A binder for this site on an Actinomycetota response regulator has a mixed chemical problem to solve. Acidic side chains cluster in and around the target's loops, right beside a patch of aromatic and aliphatic ones with basic residues at its edge. Covering the greasy patch sheds water favorably, but any polar group buried along the way needs a new partner.

The target sequence: MTEENDVFRVLIADDVQDLRSMLRLALELSGRFTVVAEAMDGAHAVDLAAMYKPDLALLDLSMPALDGLEALPRILDASPATKVVVLSGFEEARMAPVALKSGAVAYLEKGVPPRRLVQALIEIMQPSPGDSSVA

The starting design, a 94-residue minibinder: MLSKEEKEKKIEELRKAILKALKEAQKADPETEGKLILAIDRNFFTIAKLAGSESKEVKKFLIKVLNNIDENPELVKRELEKRIEEYRKKLAAQ

Modelled complex:
Amino acid sequence: MTEENDVFRVLIADDVQDLRSMLRLALELSGRFTVVAEAMDGAHAVDLAAMYKPDLALLDLSMPALDGLEALPRILDASPATKVVVLSGFEEARMAPVALKSGAVAYLEKGVPPRRLVQALIEIMQPSPGDSSVA
Amino acid sequence: MLSKEEKEKKIEELRKAILKALKEAQKADPETEGKLILAIDRNFFTIAKLAGSESKEVKKFLIKVLNNIDENPELVKRELEKRIEEYRKKLAAQ
Repeated sequence: MTEENDVFRVLIADDVQDLRSMLRLALELSGRFTVVAEAMDGAHAVDLAAMYKPDLALLDLSMPALDGLEALPRILDASPATKVVVLSGFEEARMAPVALKSGAVAYLEKGVPPRRLVQALIEIMQPSPGDSSVA
Repeated sequence: MLSKEEKEKKIEELRKAILKALKEAQKADPETEGKLILAIDRNFFTIAKLAGSESKEVKKFLIKVLNNIDENPELVKRELEKRIEEYRKKLAAQ
């Protein structure tokens, strides 16, 4: 039985502070998300995922030191229940194949307006009727 | 901490790795291309860091340039090499 969650707990991993601030505002204004942690690189994201066990991680690919593709499987190892969505400026056709094979549940481009992004994330967090493969 | 000379040697090593990965990406399948793009991205960030450049501006440049890798790989090569040379000048001026 899936409990109705009032607010999903989010980790944002992106090295650009202005973007993290804009994402936090958009997510929290929706009333559906709270940002529990922010990471500036992939290694930090892995540590924070282990610590906070978020429901959702928004993961950039282009980060210094440990990039998002390297961080992705480590986040899932540290917090297997976390859904990882890649949010990136790289075009989806080019990068989504490798991100999805590495375990991301979705790939979203940064050019999407914040309201559309939040709507997509709400939909991603909903259980689907036949989604028994998400375990 | 690396000396200026050690930073310059590292930059040349990374430049060669970037150009090699760019060549390999031209004929790679989509999954391999994605990994090579991120390898280029990561190596370029390291070059920029050695030269003291801001992460935000480097990221904007890389995303803009690397999104052209299929349509205009020679442009990508030229833009990456031009910016690396600018970083070398920035490092030399420190």

The binder meets the target mainly through its second and third helices, and each mutant is built from, and compared with, the current lead. All structures and effects on binding here are computed, and none has been tested in the lab.

## Phe45Arg

The binder's Phe45, on helix 2, rests against target Ser62. With arginine in its place, predicted binding is stronger. Arg45 forms a salt bridge with target Asp15 and hydrogen bonds to both the side chain and backbone of Ser62. A positively charged hydrogen bond donor probably suits these polar loops better than a phenyl ring does. This mutant becomes the current lead.

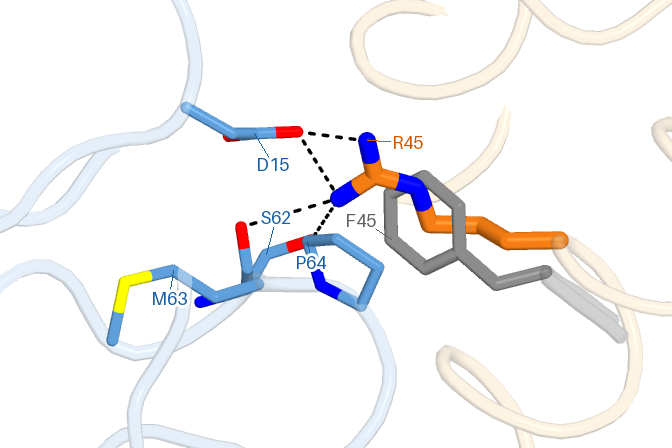
Phe45Arg near target Asp15 and Ser62, with the old side chain in gray, the new one in orange and target residues in blue. These views use one predicted model apiece and draw its polar contacts as dashes; the text follows the consensus of the predictions, so the two can differ.

## Ile63Val

On helix 3, binder Ile63 lies against target Gly89 and Phe90. Trimming it to valine leaves predicted binding about the same. Val63 reaches the same residues, so the extra carbon seems dispensable, although binder Lys35 loses touch with target Val98. The lead keeps isoleucine.

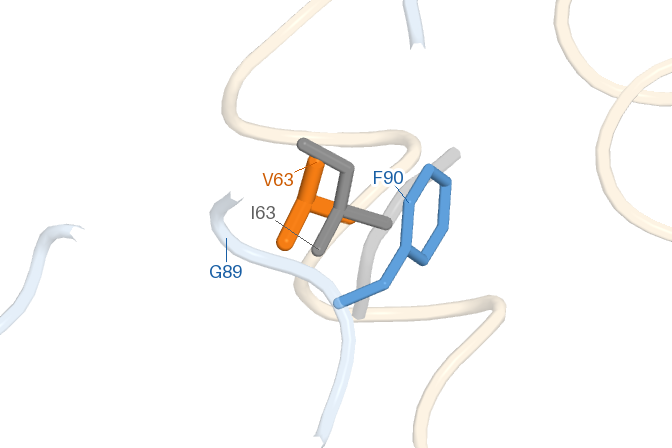
Ile63Val beside target Gly89 and Phe90.

## Asp41Asn/Leu66Phe

Binder Asp41, on helix 2, hydrogen bonds to target Ser62, while Leu66 on helix 3 touches target Phe90. Predicted binding is far weaker for the double mutant, which cannot be placed reliably on the target. Removing the charge or adding the bulky ring could be responsible, and neither edit is kept.

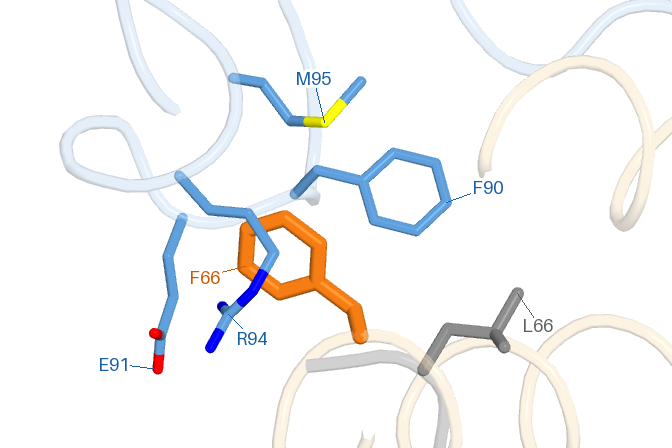
Leu66Phe, overlaid on the lead's pose, near target Phe90, Arg94 and Met95.

## Leu38Tyr

From helix 2, binder Leu38 nestles among target Leu61, Asp67, Leu69, Phe90 and Met95. Tyrosine here makes predicted binding much weaker, and no trustworthy binding mode emerges. The likely trouble is a long, rigid ring with a polar tip in a mostly nonpolar space that leucine already fills. Leucine stays.

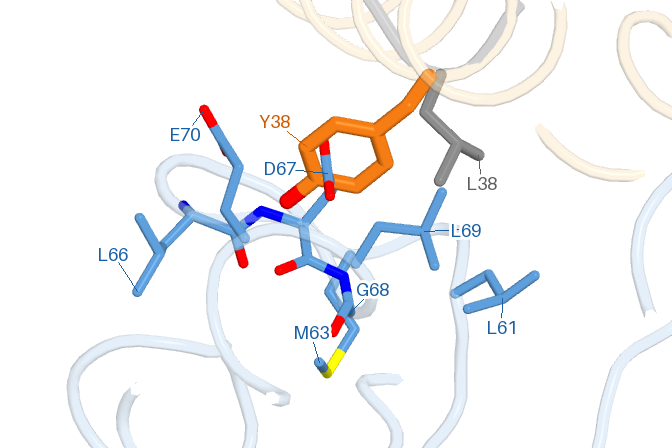
Leu38Tyr, overlaid on the lead's pose, near target Leu61, Asp67 and Leu69.

## Asn67Ala

Binder Asn67, on helix 3, touches target Phe90 and Glu91 and hydrogen bonds to the Glu91 backbone, while its own backbone bonds to target Arg94. The alanine mutant has weaker predicted binding and is set aside. Ala67 only grazes Arg94. Binder Glu33 gains a salt bridge to that arginine, but this apparently cannot replace an amide that fits the target's loop.

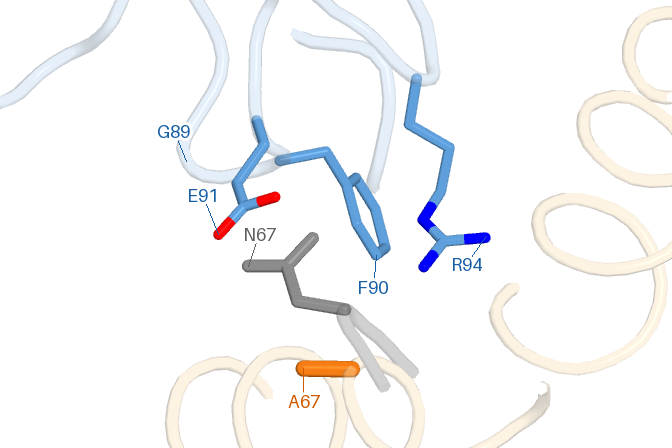
Asn67Ala beside target Phe90, Glu91 and Arg94.

## Gly34Val/Ile63Val

Binder Gly34, on helix 2, only skims target Leu69, Met95 and Val98, and Ile63 meets target Gly89 and Phe90. Together, the edits give stronger predicted binding.

Val34 now presses against target Arg94, Met95 and Val98, and Val63 keeps the old contacts. Since Ile63Val alone made little difference, Gly34Val is the likely source of the gain, perhaps by filling a gap with nonpolar surface. Nearby contacts shift, with binder Leu38 letting go of Met95, for example. Both edits enter the lead.

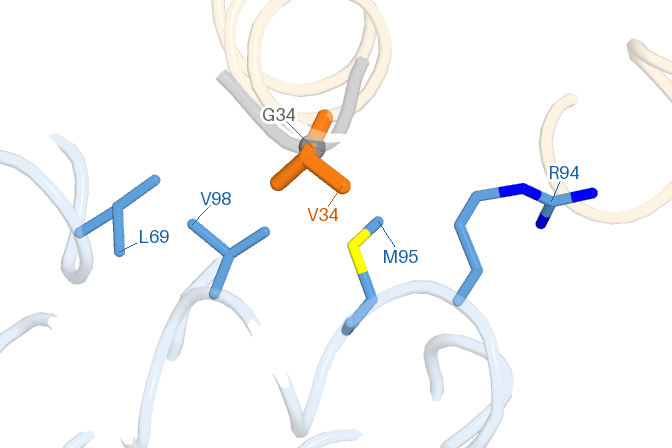
Gly34Val facing target Leu69, Arg94, Met95 and Val98.

## Asn67Ile

In the current lead, binder Asn67 hydrogen bonds to the backbone of target Gly89 and Glu91 and touches Phe90. Predicted binding becomes far weaker with isoleucine, leaving the binder's placement uncertain. Like alanine, isoleucine has no side chain hydrogen bonds to offer, and its branched bulk may also crowd the loop. The lead retains asparagine.

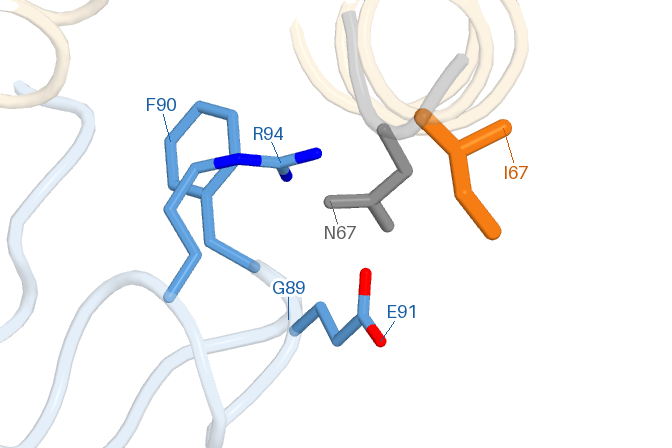
Asn67Ile, overlaid on the lead's pose, near target Gly89, Phe90 and Glu91.

## Asp41Ser

Binder Asp41 hydrogen bonds to target Ser62 and now also touches Phe90. Serine yields much weaker predicted binding, with no dependable model of the complex, so aspartate stays. Being polar is apparently not enough here. Serine is shorter and uncharged, and the position may need both the reach and the charge of aspartate.

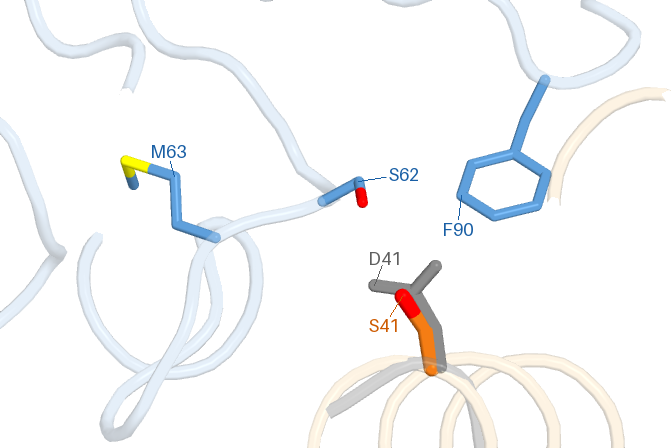
Asp41Ser, overlaid on the lead's pose, near target Ser62, Met63 and Phe90.

## Leu38Trp/Leu66Tyr

Both binder leucines touch target Phe90, and Leu38 also meets target Leu61, Asp67 and Leu69. With aromatic rings at both positions, predicted binding is far weaker and the binder finds no convincing orientation. Crowding at 38 would agree with the Leu38Tyr result, though Tyr66 may contribute. The pair is dropped.

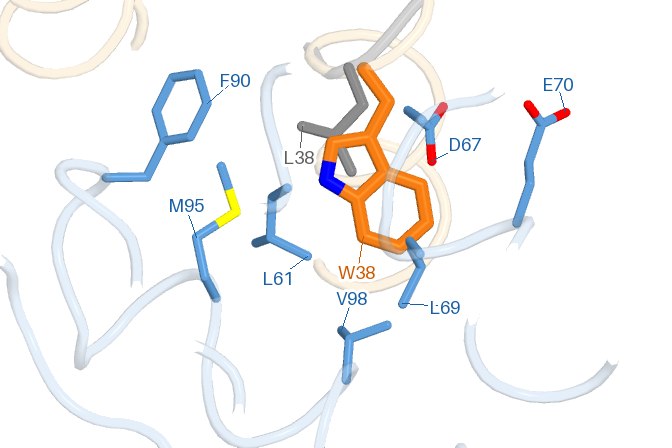
Leu38Trp, overlaid on the lead's pose, among target Leu61, Leu69, Phe90 and Met95.

## Val34Ile/Asp41Glu

Each edit adds a carbon: to binder Val34, which contacts target Arg94, Met95 and Val98, and to Asp41, the partner of target Ser62. The result is much weaker predicted binding, without a reliable docking arrangement. Glutamate might carry its charge past Ser62, or isoleucine might overfill its gap. This mutant cannot tell us which, and the lead is unchanged.

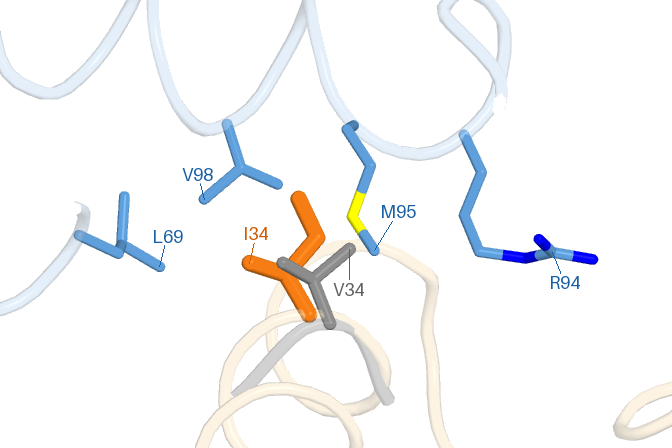
Val34Ile, overlaid on the lead's pose, near target Arg94, Met95 and Val98.

## Leu62Met/Asn68Arg

Binder Leu62 and Asn68 both belong to helix 3, and neither touches the target consistently. Predicted binding comes out stronger when they are changed together.

The new side chains make no lasting target contact either. Elsewhere, binder Ile37 regains contact with target Arg94, and binder Arg42 loses a hydrogen bond to the backbone of target Ala65. These contacts do not explain the gain, and neither edit can be credited alone. Both are carried forward.

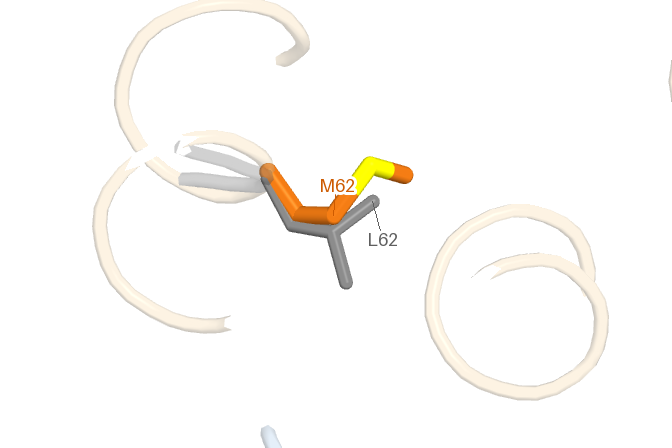
Leu62Met, with no target residue close enough to be drawn.

## Leu38Phe/Val63Ile

This mutant puts a ring at binder position 38, where leucine meets target Leu61, Asp67, Leu69 and Phe90, and restores isoleucine at 63, where valine meets target Gly89 and Phe90. Its predicted binding is far weaker, and it is discarded.

Phe38 keeps leucine's partners and adds target Met95, while Ile63 matches valine's contacts. However, binder Asp41 and Arg42 lose touch with target Phe90 and Ala65, respectively. The two residues at 63 were interchangeable earlier, so suspicion falls on the ring, which may nudge helix 2 out of place. Touching more of the target does not guarantee a better fit.

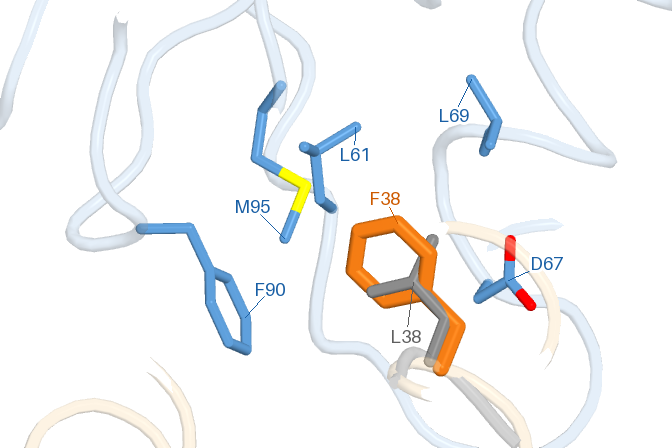
Leu38Phe among target Leu61, Asp67, Leu69, Phe90 and Met95.

## Lys59Arg

Binder Lys59, on helix 3, forms salt bridges with target Asp14, Asp15 and Asp60. It also touches target Val16 and hydrogen bonds to the Ser62 backbone, close to the like charge of target Lys110. Arginine preserves the charge, yet predicted binding is much weaker.

Arg59 keeps most of these partners but loses Asp14, and binder Lys56 slips off Val16. Lysine's compact ammonium group probably fits the acidic cluster in a way that a broad, flat guanidinium cannot. Lysine remains.

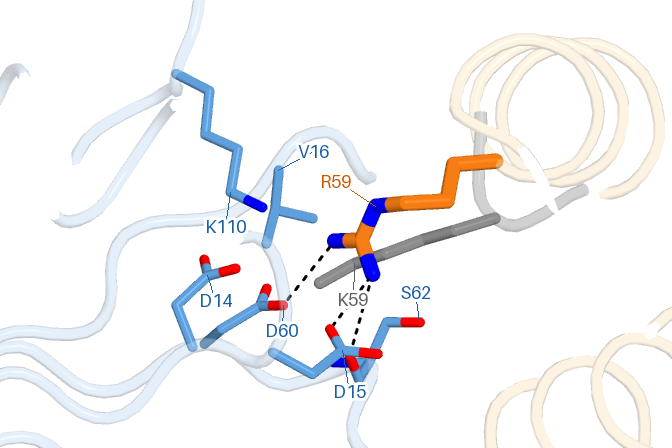
Lys59Arg near target Asp14, Asp15, Asp60 and Lys110.

## Leu66Val/Asn67Asp

Binder Leu66 leans on target Phe90, and neighboring Asn67 hydrogen bonds to the backbone of target Gly89 and Glu91. Changing both gives weaker predicted binding, so neither edit is adopted.

Val66 still reaches Phe90, but the binder's new Asp67 loses the hydrogen bonds and brings a negative charge near Glu91. That mismatch is a plausible cause, though valine may share the blame. Binder Ile37 also parts from target Phe90 and Met95.

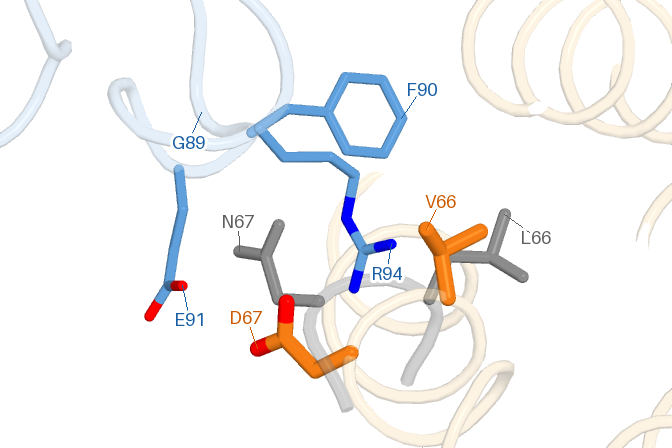
Leu66Val/Asn67Asp near target Gly89, Phe90, Glu91 and Arg94.

## Val34Phe/Lys59His

Binder Val34 sits against target Arg94, Met95 and Val98, while Lys59 reaches into the target's aspartate cluster. For this pair of edits, predicted binding is far weaker and the geometry of the complex is unresolved. Histidine is shorter than lysine and mostly neutral, and phenylalanine may be too large for valine's space. Either could be the cause, and both are rejected.

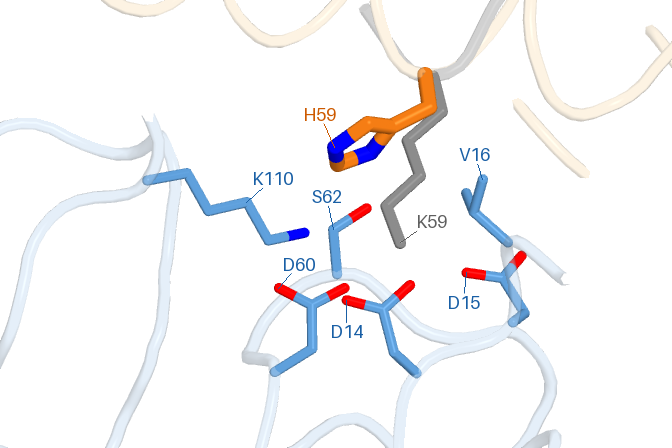
Lys59His, overlaid on the lead's pose, near target Asp14, Asp15 and Asp60.

## Leu38Trp/Leu66Met

Tryptophan again replaces binder Leu38, amid target Leu61, Asp67, Leu69 and Phe90, while flexible methionine replaces Leu66 next to Phe90. Much weaker predicted binding follows, with no credible placement. A gentler edit at 66 does not rescue the design, which adds to the suspicion that 38 lacks room for a ring. The lead keeps both leucines.

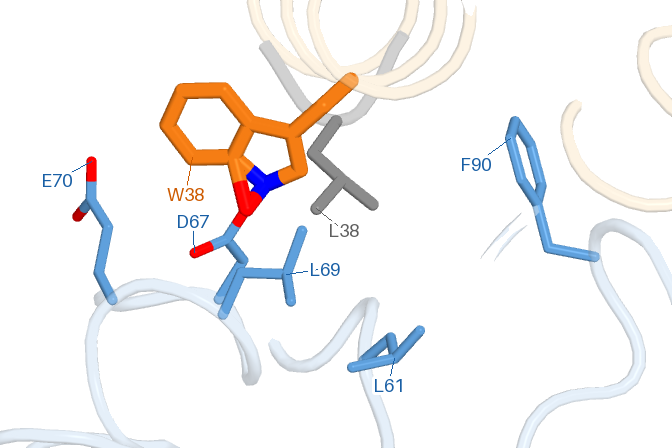
Leu38Trp near target Leu61, Asp67, Leu69 and Phe90.

## Lys59Met/Leu66Pro

These edits replace binder Lys59, the partner of target Asp14, Asp15 and Asp60, and Leu66, which touches target Phe90. Predicted binding ends up far weaker, and the lead stands.

Met59 makes no salt bridges and lies against target Gly89 and Phe90 instead. Pro66 touches target Phe90 and Arg94, and binder Arg45 loses its hydrogen bonds to target Ser62. Leaving the aspartates without their lysine is probably costly, but proline may also distort helix 3.

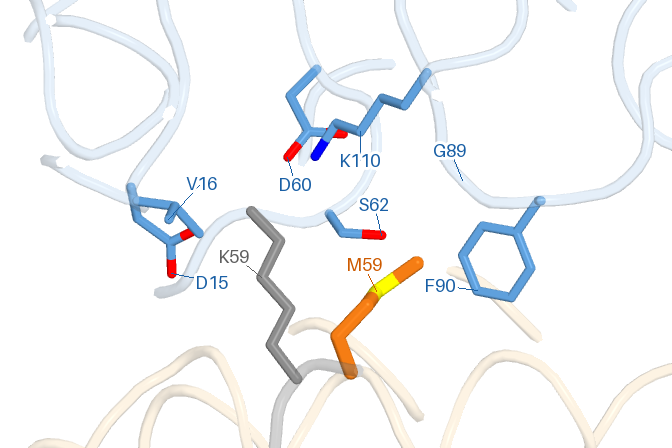
Lys59Met with target Asp15, Asp60, Gly89 and Phe90.

## Arg45Gln/Asn67Tyr

Binder Arg45 engages target Asp15 and Ser62, and Asn67 bonds to the backbone of target Gly89 and Glu91. Replacing both makes predicted binding much weaker, with no well-defined complex. Glutamine cannot form a salt bridge, and tyrosine is unlikely to mimic a small amide, though their effects cannot be separated. Neither is kept.

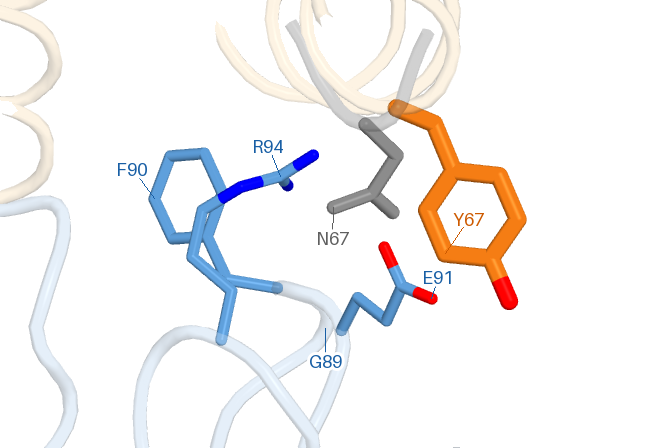
Asn67Tyr, overlaid on the lead's pose, near target Gly89, Phe90 and Glu91.

## What this target wants

The best design overall carries Gly34Val/Phe45Arg/Leu62Met/Ile63Val/Asn68Arg. Its predicted binding is far stronger than the starting design's, and its interface is modeled with confidence.

Its sequence: MLSKEEKEKKIEELRKAILKALKEAQKADPETEVKLILAIDRNFRTIAKLAGSESKEVKKFMVKVLNRIDENPELVKRELEKRIEEYRKKLAAQ

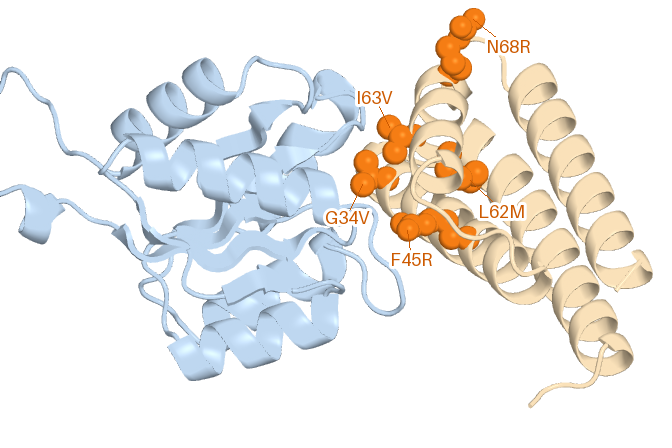
The final complex, with the target in pale blue, the binder in pale orange and side chains that differ from the start as orange spheres.

At the target's acidic loops, the predictions favor positive charges of the right shape: binder Lys59 among target Asp14, Asp15 and Asp60, and binder Arg45 at target Asp15 and Ser62. They also favor short hydrogen bonding side chains, with binder Asp41 at target Ser62 and binder Asn67 at the backbone of target Gly89 and Glu91.

Over the nonpolar patch around target Leu69, Phe90, Met95 and Val98, they favor modest aliphatic side chains on the binder: valine at 34, leucine at 38, and valine or isoleucine at 63. Binder Ile37 and Leu66 help cover Phe90, although neither was varied alone. Salt bridges line the rim, including binder Arg42 with target Asp67 and Glu70, and binder Glu33 and Asp70 with target Arg94, but their individual worth is untested. Binder Met62 and Arg68 help as a pair for reasons that remain unclear.

The predictions argue against aromatic rings at binder position 38, serine at 41, and giving up the amide at 67. They also warn against treating similar residues as equivalent: at 59, even arginine is a poor substitute for lysine.